# A nanobody against a Nitrospira DUF4325 protein

The starting design is a 120-residue nanobody (VHH) that lies across strands, loops and helices of a DUF4325 domain-containing protein from Nitrospira, using all three CDR loops and part of its framework. Every structure and binding effect described here comes from computation rather than experiment.

Target sequence: MGNVTGDSPQPEFDLECHGDSVRIRLLRPDFIARSEARRLLANLENVREIIVDFRDVRSVGQGFADEVFRVFTTRHPGIVIHPEHASPPVLAMIKHVRPATPPE

Starting nanobody: QVQLVESGGGLVQPGGSLRLSCAASGFALRSASSSWVRQAPGEGFEWVSSIGRSGDTYDGDSAKGRFTTSRDDAKNTLYLQMSNLQPEDTGVYYCATLRTSPGGEIDISWGQGTQVTVSS

This is the structural model for those sequences.
Amino acid sequence: MGNVTGDSPQPEFDLECHGDSVRIRLLRPDFIARSEARRLLANLENVREIIVDFRDVRSVGQGFADEVFRVFTTRHPGIVIHPEHASPPVLAMIKHVRPATPPE
Amino acid sequence: QVQLVESGGGLVQPGGSLRLSCAASGFALRSASSSWVRQAPGEGFEWVSSIGRSGDTYDGDSAKGRFTTSRDDAKNTLYLQMSNLQPEDTGVYYCATLRTSPGGEIDISWGQGTQVTVSS
């Protein structure tokens, strides 16, 4: 008699679709590499808004943040990425990689 | 002009309560995600709580069970209700907002902070 365990590898993220918006909930404490960002954003070119929920994230790397908040938005100017529940280290990295705001 | 003004801080005894406010102008809080962040002297910033555009809240470990974050869209004001305050809660409390504009730019704004001091 064999047992089937319910254990699976922890996924990196979870998606919820809400009309033309998608919410991505990040499920790991750290996201470092551009490849992680590319997996996150794969096949999302047809939505109008992507909400990235950072509530479980301790830190992000510069490559990850640059890919999400600069590179993707530059390639897809009709798509708005809105981060939520970001901790101070994550906010600081987002500020670091985002496009410069022109001076008044 | 975007502006965030915190208020409601003060001196309180251990076990006491305070309600902090963050009045926003120049944008609607309903369209932004917002956080309460604190800093004790000589330390880094510590996340207290956050609220998403839909009103869903998430509390940091130090806030669970004691602090409640809320937003009044009509008054364009973010609140932090703090209860059972302890000396370890002493610090400057800031509200921070994050807005995403058309074209994908992300604007992060901070208030100037309000001092909370918990001592007997």

Residues are numbered sequentially along each chain, not by an antibody scheme. The binder's framework residues Val37, Phe45 and Trp47 gather around target Pro88, while Ser33 in CDR1 hydrogen-bonds to the backbone of target Pro83.

CDR2 supplies polar contacts: its Ser50 hydrogen-bonds to target His85, its Arg53 forms salt bridges with target Glu49 and Glu84, and its Asp56 pairs with target Arg55. CDR3 is more hydrophobic, laying Leu98, Ile106 and Ile108 over a target surface that includes Phe69, Pro83, Leu91 and Ile94.

Each trial makes substitutions in the current lead, the best binder design so far, and is judged against it.

## CDR3 and CDR2 along the target's Val80 to His85 stretch

Trial 1 makes Thr100Val in CDR3, which is predicted to strengthen binding greatly. The threonine hydrogen-bonds to target His82 and the Ile81 backbone. Valine gives up both bonds and rests against target Val80 and His82, while binder Trp47 gains contact with target Arg55. A buried hydroxyl must repay the cost of leaving water, so a methyl group may be the better bargain in this setting. Val100 is carried forward.

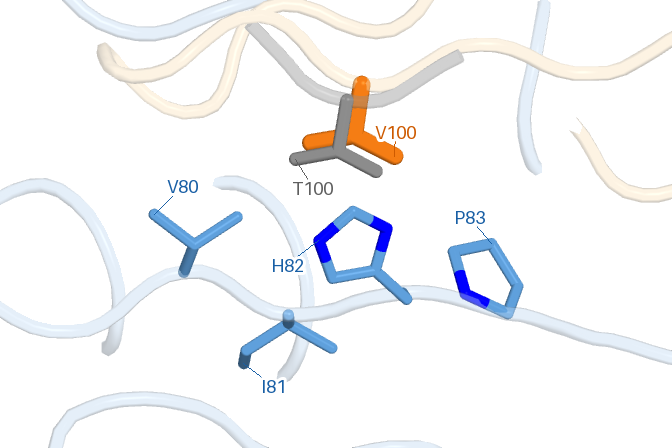
Thr100Val, with the old side chain in gray, the new one in orange, and target Val80, Ile81, His82 and Pro83 in blue. Only one of the repeated predictions is pictured each time, with dashes for its possible hydrogen bonds; the discussion ignores those that don't recur across predictions.

Trial 2 combines Tyr58His in CDR2 with Leu98Val and Glu105Asp in CDR3, and predicted binding is stronger. Binder His58 keeps the tyrosine's contact with target Arg55 but not with His85. Binder Val98 meets target Pro83 as leucine does, and Asp105 grazes target Thr101, whereas glutamate has no stable partner. All three side chains shrink, but the contacts neither explain the gain nor single out a cause. All three join the current lead.

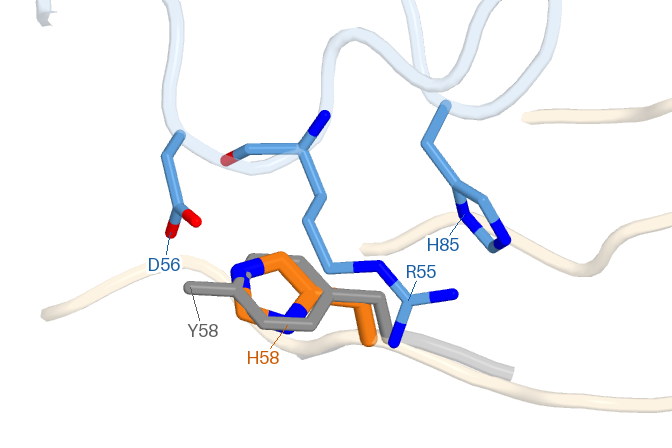
Tyr58His beside target Arg55, Asp56 and His85.

Trial 3 introduces Asp56Trp, Asp105Leu and Ile106Trp, and the variant is predicted to bind far worse. It cannot be placed reliably on the target, so only the old contacts offer clues. In the current lead, Asp56 forms salt bridges with target Arg23 and Arg55, and Ile106 fits among target Phe69, Pro83, Ile94 and Arg98. Lost charge pairing and crowding by the tryptophans are both plausible, though no one substitution can be blamed.

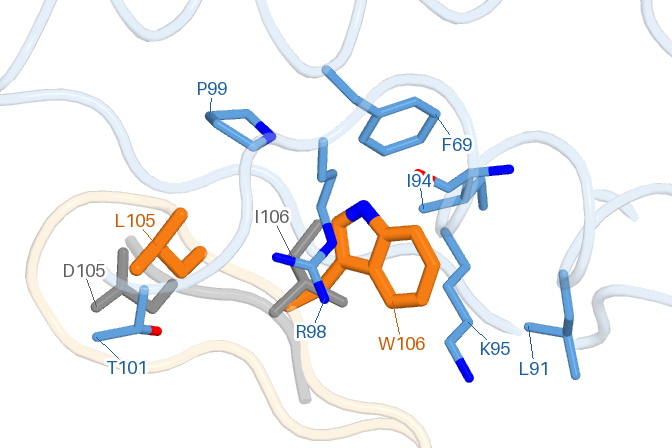
Ile106Trp and Asp105Leu, laid onto the earlier design's pose, near target Phe69, Ile94, Arg98 and Thr101.

In trial 4, Val100Ile is expected to hurt binding badly. Isoleucine touches the same target residues as valine, Val80 and His82, and binder His58 even gains contact with target His85. The contacts do not account for the loss, although the extra carbon may be hard to accommodate against the strand. Valine stays.

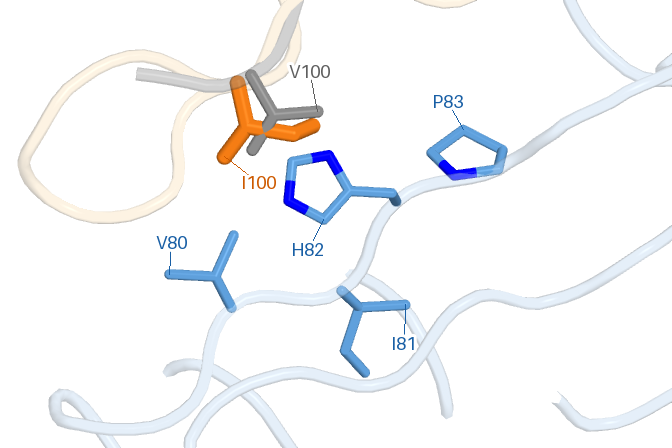
Val100Ile against target Val80, Ile81, His82 and Pro83.

## CDR3 beside the target's helices

Trial 5, Ile108Tyr, is far inferior by the score. Isoleucine lies against Leu91, Ile94 and Lys95 on a target helix, whereas tyrosine reaches only Leu91 and Lys95. Binder Phe45 also leaves target Pro88, although binder His58 and Val98 gain contacts. The long, rigid ring may be shifting the nanobody on the target, and it is not kept.

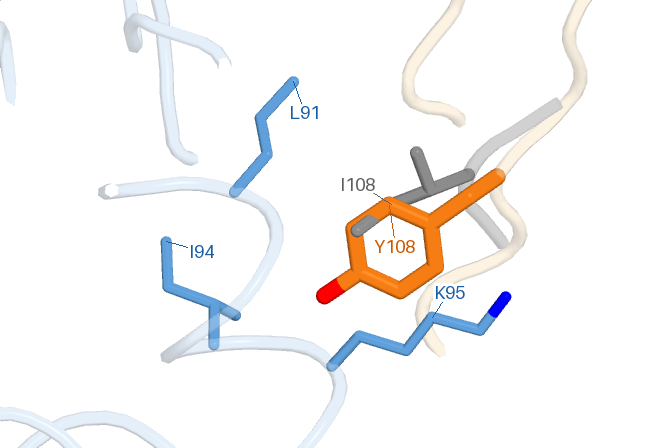
Ile108Tyr next to target Leu91, Ile94 and Lys95.

Trial 6 makes Gly104Asn, and the design is predicted to bind better. Glycine only brushes target Val80. Asparagine rests on target Thr73 and hydrogen-bonds to the backbone of target Ile79 and Ile81, while its own backbone bonds to target Arg98. An amide can both donate and accept hydrogen bonds, which probably suits this exposed backbone and outweighs the lost contact between binder Ile106 and target Pro83. Asn104 enters the current lead.

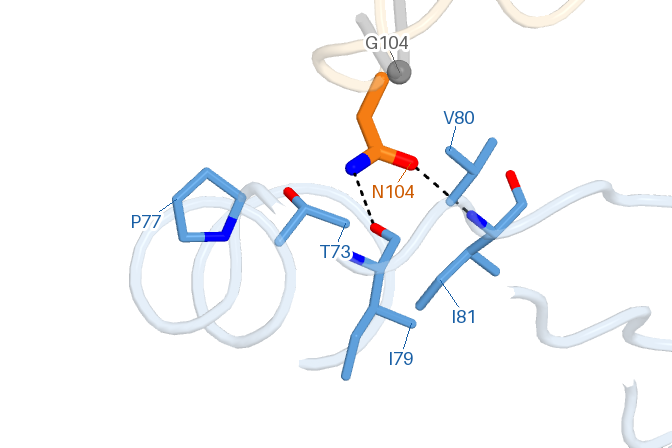
Gly104Asn among target Thr73, Pro77, Ile79, Val80 and Ile81.

## CDR2 and CDR1 around target Glu84 and His85

Trial 7 brings together Ser50Arg, Gly52Glu and His58Phe, which are predicted to weaken binding severely. In the current lead, Ser50 hydrogen-bonds to target His85, Gly52 skims target Glu84 and His85, and His58 leans on target Arg55. The variant yields no trustworthy arrangement. Long, charged side chains may not fit where two small residues sit, and the glutamate could repel target Glu84, but these effects cannot be separated.

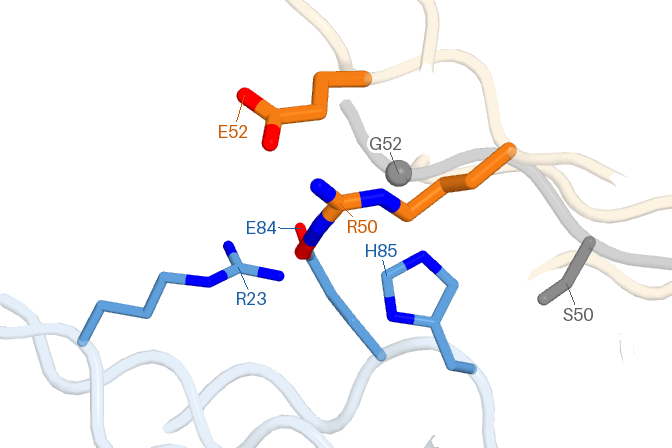
Ser50Arg and Gly52Glu near target Arg23, Glu84 and His85.

With Ser33Tyr in trial 8, predicted binding is weaker. Tyrosine reaches further than serine, touching target His85 and Leu91 as well as Glu84 and bonding to the backbone of His85 and Ala86. However, target Pro83 loses both its hydrogen bond from the serine and its contact with binder Val98. The close fit around Pro83 seems to be worth more than the added reach, and Ser33 remains.

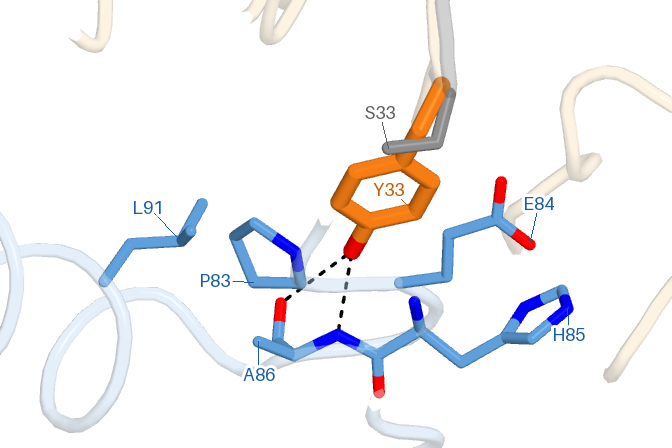
Ser33Tyr with target Pro83, Glu84, His85, Ala86 and Leu91.

## The Thr73 and His85 sides of the target

Trial 9 tests Asn104Met in CDR3, which is inferior by the score. Methionine makes nonpolar contact with target Thr73, Val80 and Ile81, but cannot reproduce the amide's hydrogen bonds to the Ile79 and Ile81 backbone. Binder Ile106 also loses target Phe69. New contacts from binder Gly103 and Trp110 apparently do not compensate.

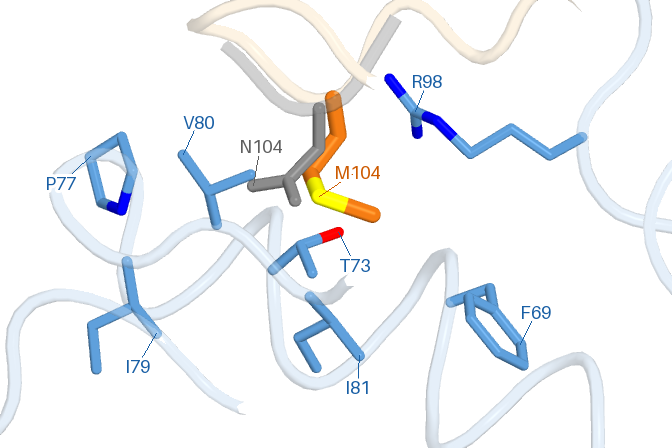
Asn104Met amid target Phe69, Thr73, Ile79, Val80, Ile81 and Arg98.

Trial 10, Ile51Asn in CDR2, leaves predicted binding essentially unchanged. Either residue has only glancing contact with target His85, which may be why a switch from nonpolar to polar matters so little. The current lead keeps Ile51.

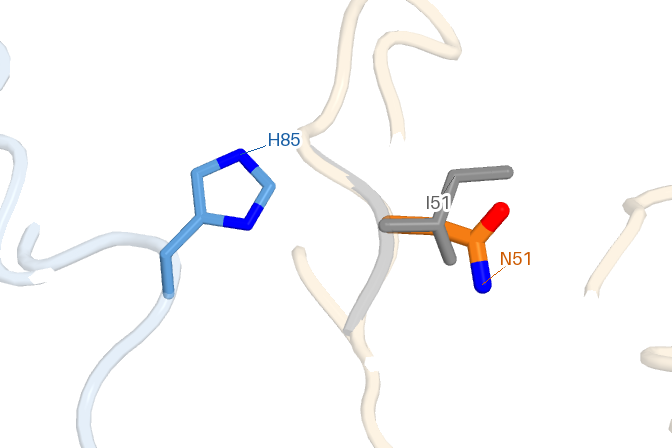
Ile51Asn near target His85.

In trial 11, Asn104Val is predicted to weaken binding sharply. Valine touches target Thr73 and Arg98 and retains the main-chain hydrogen bond to Arg98, but the bonds to target Ile79 and Ile81 disappear. Glycine, methionine and valine all lack those bonds and all fall short of asparagine, suggesting that the amide is what counts. Valine's branching near the backbone may also strain the loop.

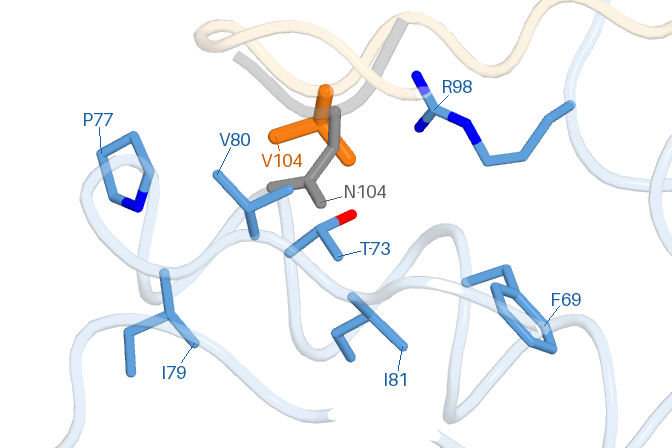
Asn104Val beside target Thr73, Ile79, Ile81 and Arg98.

Trial 12 makes Gly52Lys in CDR2, and the variant is predicted to bind much worse. Glycine lies at the edge of contact with target Glu84 and His85, and with lysine no dependable complex emerges. A positive charge might seem a natural partner for Glu84, but there may be no room for the side chain, and target Arg23 and Arg55 could repel it.

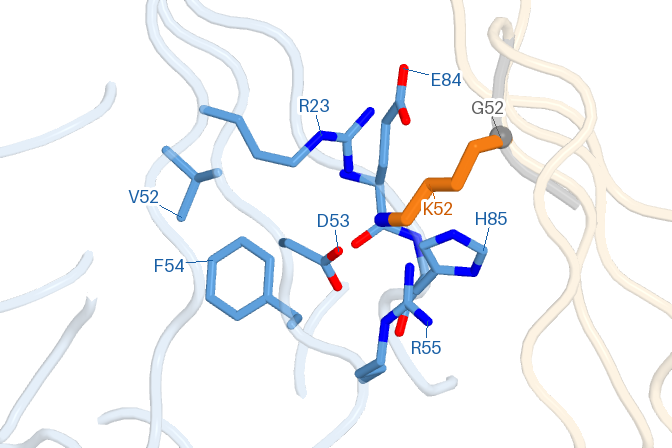
Gly52Lys, laid onto the earlier design's pose, with target Arg23, Asp53, Arg55, Glu84 and His85.

Trial 13 is the reversion Val100Thr, which is about level with the current lead by the score. Threonine keeps the contacts with target Val80 and His82 and regains its bond to the Ile81 backbone, while binder Ser33 moves its hydrogen bond from target Pro83 to His85. Valine's large advantage in trial 1 therefore seems to depend on context, perhaps because nearby CDR3 residues have since changed. Val100 is retained.

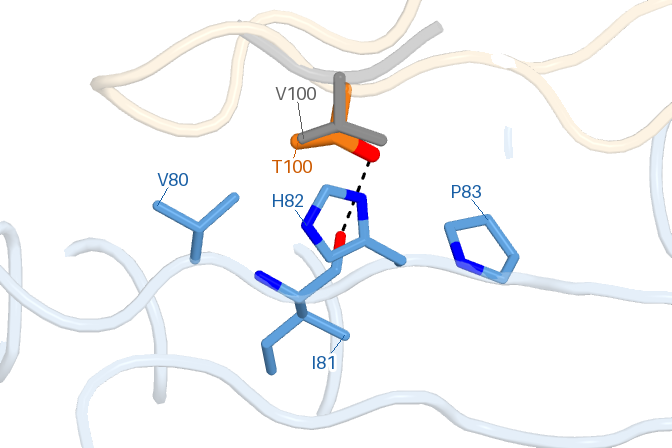
Val100Thr alongside target Val80, Ile81, His82 and Pro83.

Trial 14 combines Ser50Gly, Ile51Leu and Gly52Val, a set expected to hurt binding greatly. Binder Gly50 loses serine's hydrogen bond to target His85, and Leu51 remains peripheral. Binder Val52 now presses on target Glu84 and His85, while binder Arg53 loses its salt bridge and backbone bond to Glu84, and binder Ser33 its bond to Pro83. Bulk at position 52 may push these partners apart, which would agree with trials 7 and 12, although valine is not tested alone.

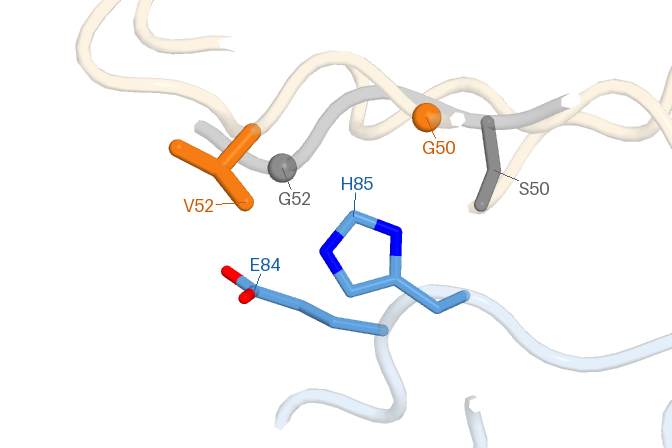
Gly52Val and Ser50Gly facing target Glu84 and His85.

## CDR3 near target Val80 and Leu91

In trial 15, Pro102Leu is expected neither to help nor to hurt. Proline has no lasting contact with the target, and leucine only grazes target Val80. Binder Gly103 gains a backbone hydrogen bond to target Arg98 without evident benefit. The side chain at 102 appears to contribute little, and proline stays.

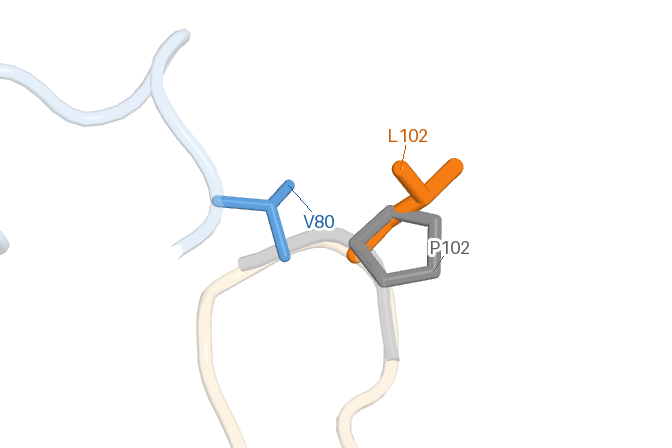
Pro102Leu near target Val80.

Trial 16 makes Ser50Asp in CDR2 with Val98Ile and Ile108Val in CDR3, and predicted binding is far weaker. Aspartate preserves serine's contacts with target His85, but binder Ile98 keeps target Leu91 while losing Pro83, and the shorter Val108 scarcely reaches Leu91. Binder Ser33, Val37 and Ile106 also lose their contacts with target Pro83, Pro88 and Phe69, respectively. Looser packing or a partly buried charge could be responsible, and the set is not kept.

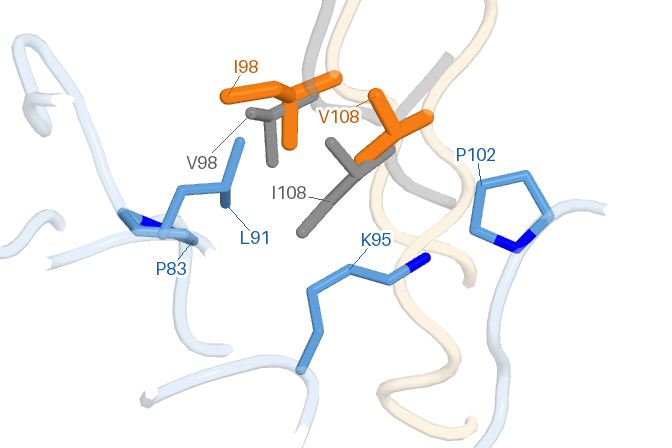
Ile108Val and Val98Ile with target Pro83, Leu91, Lys95 and Pro102.

## The interface as a whole

The best design is the one from trial 6, carrying Tyr58His, Leu98Val, Thr100Val, Gly104Asn and Glu105Asp. It is predicted to bind far better than the starting nanobody, and its interface is modelled with confidence.

Final nanobody: QVQLVESGGGLVQPGGSLRLSCAASGFALRSASSSWVRQAPGEGFEWVSSIGRSGDTHDGDSAKGRFTTSRDDAKNTLYLQMSNLQPEDTGVYYCATVRVSPGNDIDISWGQGTQVTVSS

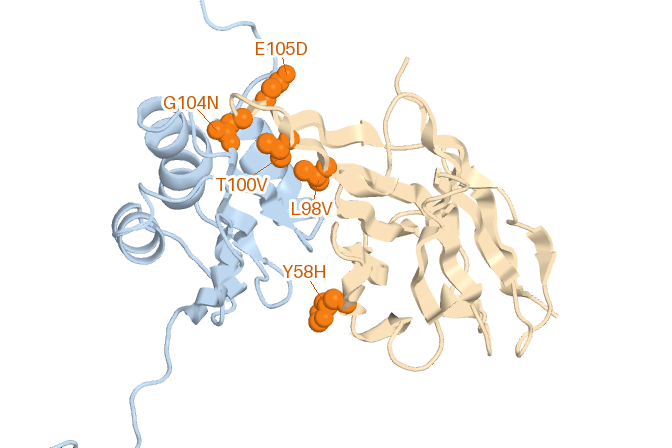
The final complex, with the target in pale blue, the binder in pale orange and the side chains that differ from the start as orange spheres.

In CDR3, the predictions favor asparagine at 104, where it can hydrogen-bond to the backbone of target Ile79 and Ile81. Position 100 suits a compact side chain: valine, or threonine in the final context, but not isoleucine. The aliphatic Val98, Ile106 and Ile108 cover target Phe69, Pro83 and Leu91, and tyrosine at 108 is strongly disfavored.

Around target Pro83 to His85, the predictions favor small binder residues, with serine at 33, glycine at 52 and probably serine at 50, which is changed only in combinations. The best design also retains the salt bridges of binder Arg53 and Asp56 and the hydrophobic framework around target Pro88, though no trial isolates them. Binder positions 51 and 102 appear tolerant. The changes to avoid are those that add bulk at close-fitting positions or remove the amide at 104, even when they create new contacts.